# Nanobody variants against the small subunit of N,N-dimethylformamidase

The target was the small subunit of N,N-dimethylformamidase from Burkholderiales.

Target sequence: MYEIQPEDAELLKHFRTTTTKNRPLKLNRLLNRLRMEPMAGKQVIVCTKPYSEYAIGRLGEGRGDPVELAPQRYAKLADAQWALLKIRWAIHSPYPWPSDLD

Starting nanobody (numbered sequentially, not by an antibody scheme): QLQLVESGGGLVQAGGSLRLSCTASGRTETMGWFRQGPGKEREFVALIKINIGSTYYADSVKGRFTISRDNAKNTLYLQMNSLKSEDTAVYYCAANRRPTTFVSDLKYWGKGTRVTVSS

Co-folded model of the target and the binder:
């Protein structure tokens, strides 16, 4: 399991300007680590209105359980993805979120 | 046990302002405000994730309410401006020791402070 390093925070600035196809290998390794969580309680992005509204959700404990939604809504998928990245950084990393990224 | 004590509620005329305070007895990573109006279910108002500084607001209060925190006093604030009659509710402070964005993870709740907005 990859252990998050202090310098990994510098990789976060590239998240919004890259896609799955063109991300640096070090950034992909960090993102994979940040997504490592059990399926029960795993955080996902939920489309609450087609093409116009997104929320962060959490999968239930068992199959068929309802997805719990966090209260914030996002108009753009990219903003929801950014917010989820910040949340995962807070959960998995002992390092502060870089203030210059906001 | 983490304790949360709200204060600052009261009677205010529509269009007025009020500031709520919530003092926590220990370390928190997530704090927020919720409210329950007459005959309504408790609803989300605002949330702050202290470690990363993110703030979130319900659409009904965005632009009128501001959540903030005084780290030295371990105190959460809710500045409420341009108050409307529909803002009448008991306001609750809630917290968790760990970062979360989900209401169900908020394990610690205050007893609430009443806000009444008159016409």
């Amino acid at each position: 399991m990859y252990e998050i390093q202090p310098e990994d925070a510098e990789l976060l600035k590239h998240f919004r300007t890259t896609t799955t196809k063109n991300r640096p290998l070090k950034l992909n390794r960090l993102l994979n680590r940040l997504r490592m969580e059990p399926m029960a309680g795993k955080q996902v992005i939920v489309c609450t209105k087609p093409y116009s509204e997104y929320a962060i959700g959490r999968l239930g404990e068992g199959r068929g359980d309802p997805v719990e939604l966090a209260p914030q809504r996002y108009a753009k998928l990219a903003d929801a993805q950014w917010a989820l990245l910040k949340i995962r950084w807070a959960i998995h990393s002992p390092y502060p979120w870089p203030s210059d990224l906001d | 046990q983490l304790q949360l004590v709200e204060s600052g509620g009261g009677l205010v005329q529509a269009g007025g302002s009020l500031r709520l305070s919530c003092t926590a007895s220990g370390r928190t990573e997530t704090m927020g405000w919720f409210r329950q109006g007459p005959g309504k279910e408790r609803e989300f108002v605002a949330l702050i994730k202290i470690n990363i500084g993110s703030t979130y607001y319900a659409d009904s209060v965005k632009g009128r309410f501001t959540i903030s925190r005084d780290n030295a006093k371990n105190t959460l604030y809710l500045q409420m401006n341009s108050l409307k009659s529909e803002d009448t509710a008991v306001y609750y402070c809630a917290a968790n020791r760990r970062p979360t964005t989900f209401v169900s993870d908020l394990k610690y709740w205050g007893k609430g402070t009443r806000v009444t907005v008159s016409s």

All structures and mutation effects described here were computed predictions, not measurements.

## The binder's CDR3 loop

The first candidate carried S104T/D105G, which added a methyl group at one CDR3 position and removed the acidic side chain of the next. The starting nanobody served as the template, the best design so far, but it had no reliable placement on the target, so no contacts could be assigned to its Ser104 or Asp105. The pair was predicted to be deleterious. The candidate could not be placed reliably either, leaving no structural explanation.

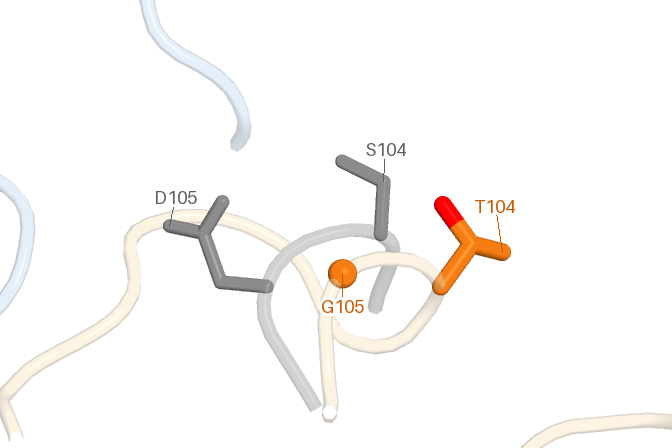
S104T/D105G with the old binder laid onto the new pose, old side chains in gray and new in orange; target residues, blue in close-ups, are too distant to be drawn here. The close-ups each come from a single predicted structure, whose polar contacts are dashed; only those that persist from model to model count as bonds in the text.

S104G removed the side chain of the same serine, whose partners were still unknown. Predicted binding was reduced. Glycine may have made the loop more flexible, but the binding mode remained too uncertain to support a firm reason.

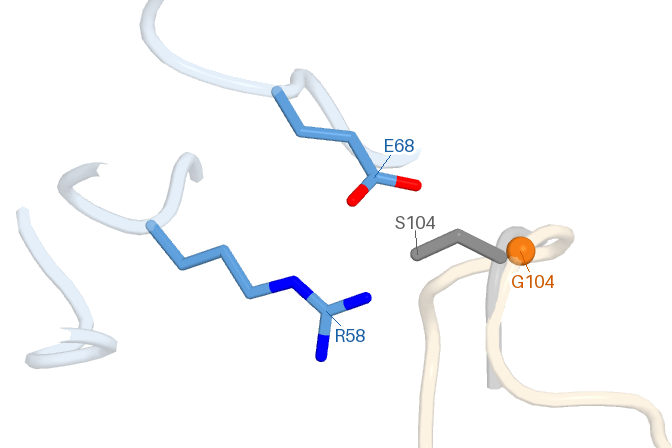
S104G beside target Arg58 and Glu68.

S104M exchanged that small hydroxyl side chain for a long, nonpolar one. This candidate scored below the template and also lacked a dependable pose. With both a smaller and a larger residue disfavored, serine's size or hydroxyl may have mattered.

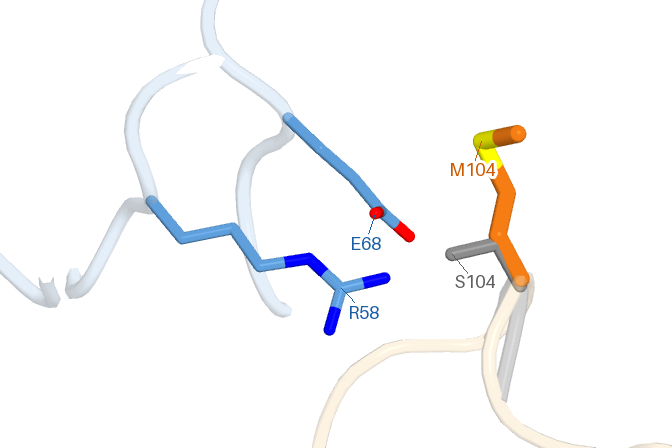
S104M beside target Arg58 and Glu68.

S54E/F102D put one acid in CDR2 and another in place of the CDR3 phenylalanine, neither old residue having assignable contacts. The candidate was predicted to bind worse. Its position on the target was unresolved, so the added charge could not be separated from the loss of the ring.

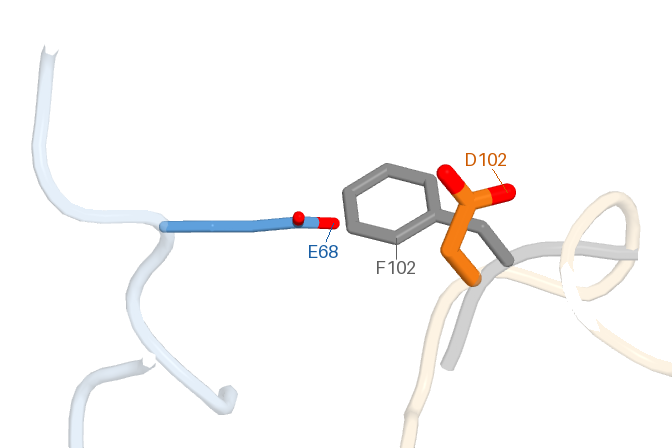
F102D near target Glu68, with the old binder laid onto the new pose.

V103A trimmed the binder's neighboring valine, likewise without known partners, to a methyl group. The mutation was predicted to be deleterious, and the starting nanobody remained the template. Lost hydrophobic surface was a possible cause, though no trustworthy pose emerged to show it.

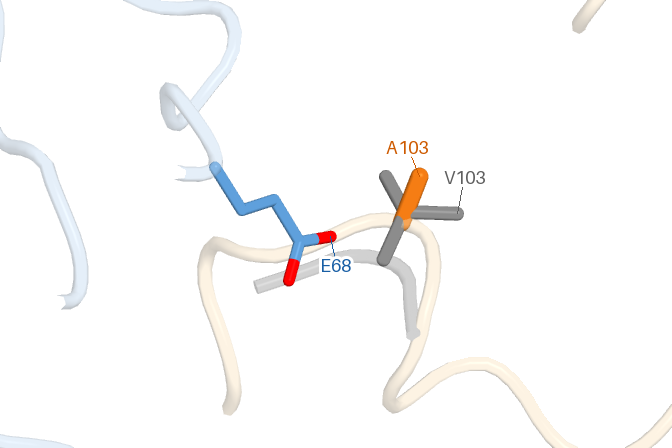
V103A near target Glu68.

## The tip of CDR2

G53R placed a long, positively charged side chain where the binder had a glycine with no defined contacts. Predicted binding was greatly improved, and the candidate became the template. The nanobody now had a well-defined pose, in which Arg53 formed a salt bridge with target Asp102, hydrogen-bonded to the backbone of target Trp97 and Pro98, and rested against target Ser99. Arginine can pair with an acid while donating hydrogen bonds to backbone carbonyls, which probably anchored CDR2 to this target loop.

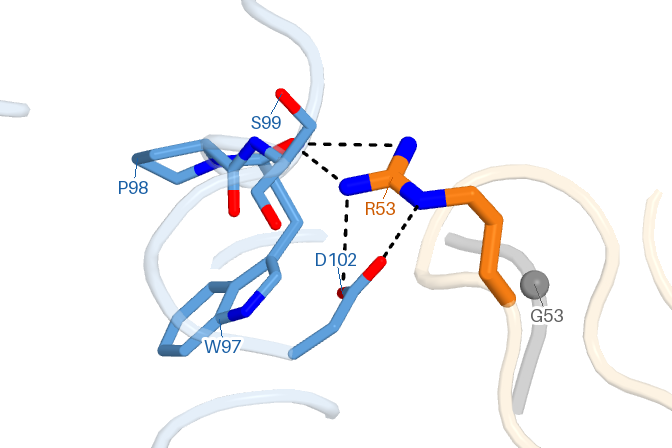
G53R with target Trp97, Pro98, Ser99 and Asp102.

## Around target Pro71, Ile87 and Arg58

V103L lengthened the binder valine that lay against target Pro71. The modelled interface improved, and the mutation joined G53R in the template. Leu103 still met Pro71, while binder Phe44 lost its packing on that proline and binder Lys49 drew back from target Ile87. Leucine may have fitted the proline ring better, although the contacts alone did not explain the gain.

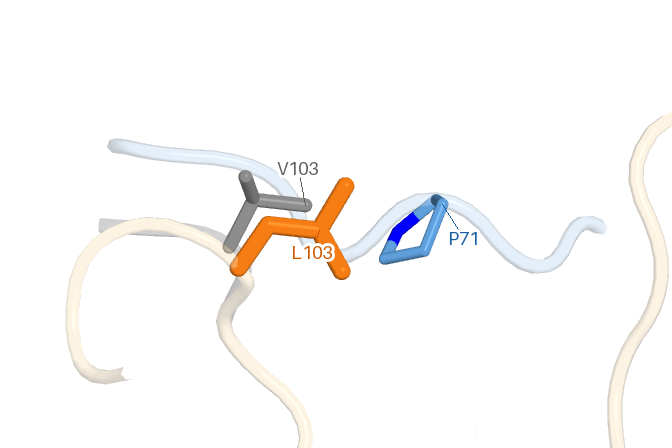
V103L against target Pro71.

T100S took a methyl group from binder Thr100, which only grazed target Ile87. The candidate scored below the template. Ser100 made the same marginal contact, so the cause was not evident at the interface; threonine's branching may have helped shape CDR3.

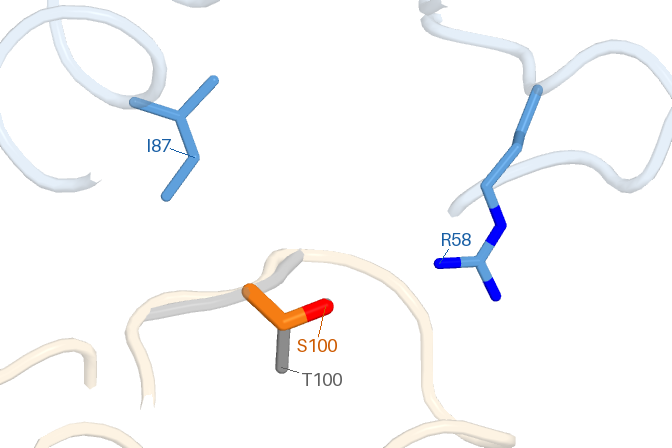
T100S with target Arg58 and Ile87.

I52N/D105S altered both loops. Binder Ile52 had nestled against target Trp97 and the helix residues Lys86 and Ile87, while binder Asp105 had formed a salt bridge with target Arg58. Predicted binding was sharply reduced. The nanobody could no longer be placed with confidence, plausibly because a hydrophobic contact and a charge pair had been removed together.

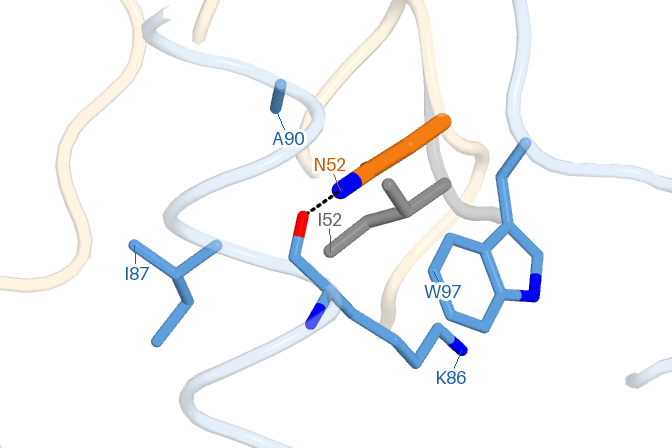
I52N with target Lys86, Ile87, Ala90 and Trp97.

F102K/D105E lengthened the acid paired with target Arg58 and replaced binder Phe102 with lysine. That ring had covered target Gln43, Ile56, Gly57 and Arg58 in the strands, plus Glu68, Leu69 and Ala70 in a loop. The candidate was predicted to bind far worse. No reliable pose remained. A flexible, charged lysine was probably a poor substitute for a broad ring, though the longer acid may also have contributed.

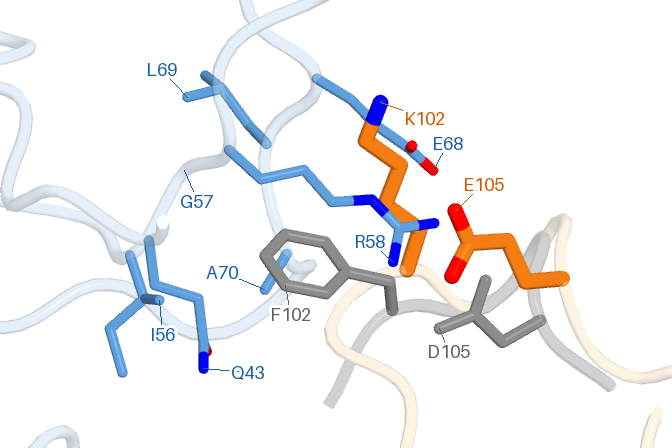
F102K/D105E laid onto the template's pose, with target Gln43, Ile56 to Arg58 and Glu68 to Ala70.

## The target's Trp97 loop and strand surface

N51M replaced a binder asparagine that hydrogen-bonded to the backbone of target Trp97. It was predicted to be roughly neutral and was not carried forward. Met51 gave up the hydrogen bond and lay along target Pro94, Tyr95 and Pro96, suggesting that new packing about offset the polar loss.

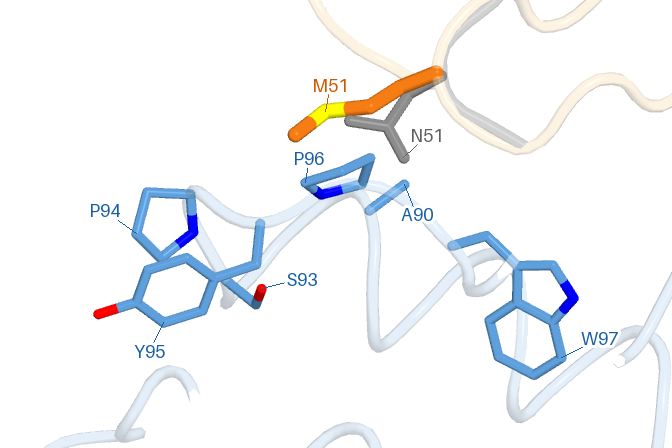
N51M with target Ala90 and Ser93 to Trp97.

R53F/F102P changed the binder arginine that engaged target Trp97, Ser99 and Asp102, along with the phenylalanine that spanned the target's strands and Glu68 to Ala70. The candidate scored far below the template. Its placement became uncertain. Phenylalanine could not reproduce arginine's polar bonds, and proline both removed an aromatic ring and constrained the backbone, so either mutation could have been responsible.

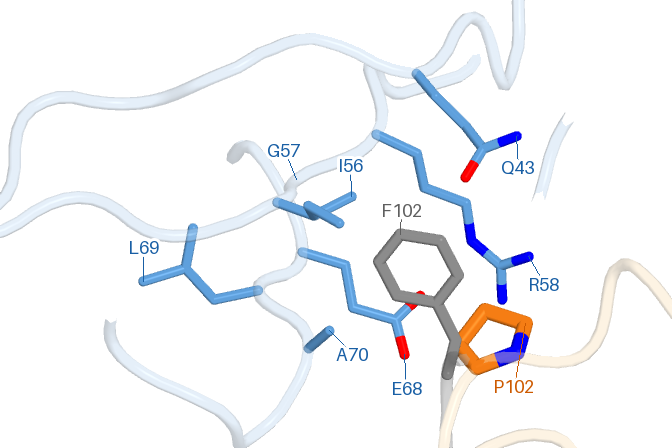
F102P laid onto the template's pose, with target Gln43, Ile56 to Arg58 and Glu68 to Ala70.

D105Q put a neutral amide in place of the binder acid paired with target Arg58. The modelled interface deteriorated markedly. Gln105 still touched Arg58 but formed no salt bridge, and renewed packing of binder Lys49 on target Ile87 did not compensate. This single mutation suggested that the charge pair mattered more than simple contact.

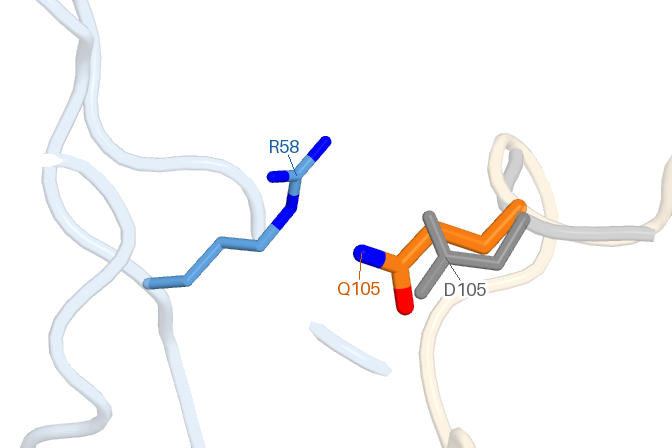
D105Q beside target Arg58.

N51W introduced a bulky indole in place of the asparagine bonded to the target's Trp97 backbone. It was predicted to be strongly deleterious. Trp51 leaned on target Ala90 without that hydrogen bond. Binder Thr101 gained contact with target Ile87, but binder Ile52 and Pro99 lost their packing on target Ile87 and Ile91, respectively. Since flexible methionine had been tolerated, the likely problem was rigid bulk disturbing the fit against the helix.

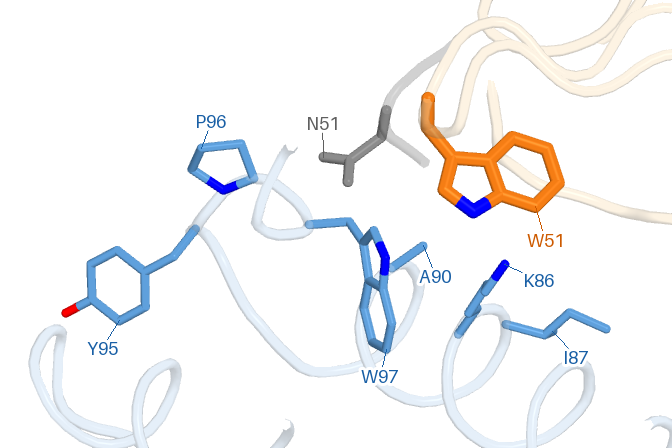
N51W with target Lys86, Ile87, Ala90 and Tyr95 to Trp97.

## CDR2 against the target helix

I52G removed the binder side chain that sat against target Lys86, Ile87 and Trp97. Predicted binding was greatly reduced. The candidate had no dependable pose, consistent with this side chain serving as a hydrophobic anchor, although glycine may also have loosened the loop.

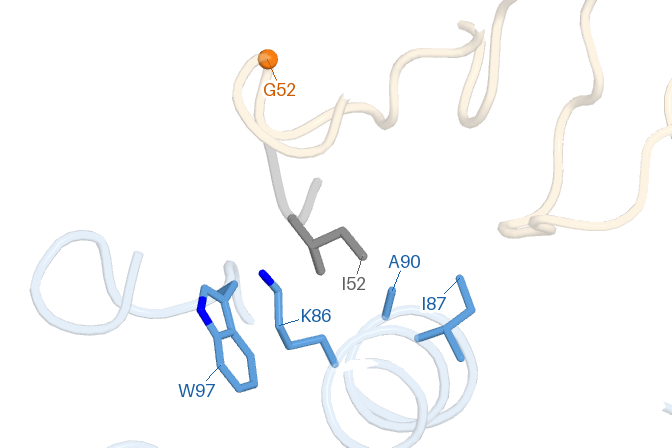
I52G laid onto the template's pose, with target Lys86, Ile87, Ala90 and Trp97.

K49V/I52L replaced a binder lysine that only brushed target Ile87 and reshaped the isoleucine lying against target Lys86, Ile87 and Trp97. The pair was predicted to be beneficial and was kept. Val49 still scarcely reached Ile87, whereas Leu52 retained the isoleucine's partners and added target Ala90. Binder Ser54 gained a hydrogen bond to target Lys86, binder Phe44 returned to target Pro71, and binder Thr101 traded target Ala70 for Ile87. Binder Tyr56 lost its packing and backbone hydrogen bond with Pro71. A closer fit against the helix was a plausible reason, but neither mutation was tested alone.

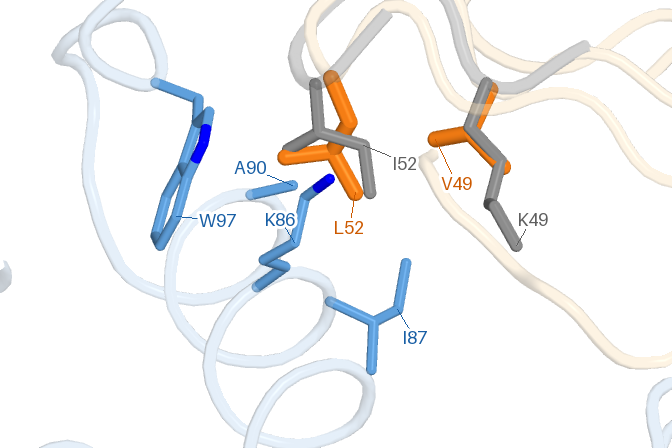
K49V/I52L with target Lys86, Ile87, Ala90 and Trp97.

## The whole interface

The best design overall carried K49V/I52L/G53R/V103L. It was predicted to bind far better than the starting nanobody, with a confidently modelled interface.

Final sequence: QLQLVESGGGLVQAGGSLRLSCTASGRTETMGWFRQGPGKEREFVALIVINLRSTYYADSVKGRFTISRDNAKNTLYLQMNSLKSEDTAVYYCAANRRPTTFLSDLKYWGKGTRVTVSS

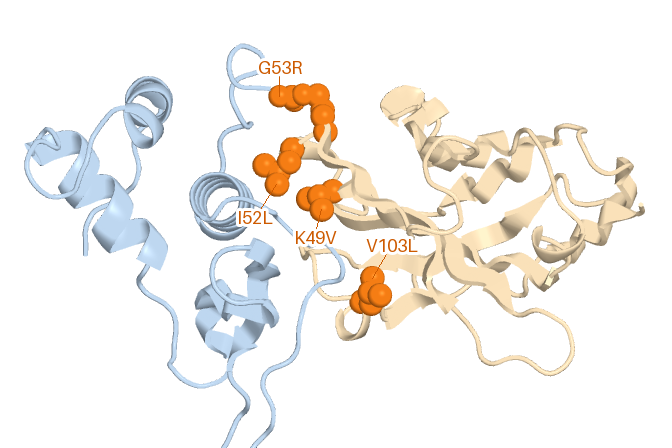
The final complex, with the target in pale blue, the binder in pale orange and the K49V/I52L/G53R/V103L side chains as orange spheres.

In CDR2, the predictions favored arginine at binder position 53, reaching target Asp102 and the Trp97 backbone, and a branched hydrophobic residue at 52, between the target helix and Trp97. Leu52 together with Val49 ranked best, with binder Ser54 bonded to target Lys86.

In CDR3, they favored aspartate at 105 opposite target Arg58, leucine at 103 on target Pro71, and threonine over serine at 100. Binder Ser104 hydrogen-bonded to target Arg58 and Glu68 in the final model, suggesting a preference for a small polar residue, although its replacements were tried only before a pose was established. Binder Phe102 covered a broad patch that appeared to suit an aromatic ring, but it was never mutated alone. Binder Pro99 and Thr101 added packing on the target helix.

The predictions argued against neutralizing binder Asp105, removing the side chain at 52 or putting tryptophan at 51. Less directly, the paired mutations also argued against a polar residue at 52, phenylalanine at 53, and a charged residue or proline at 102.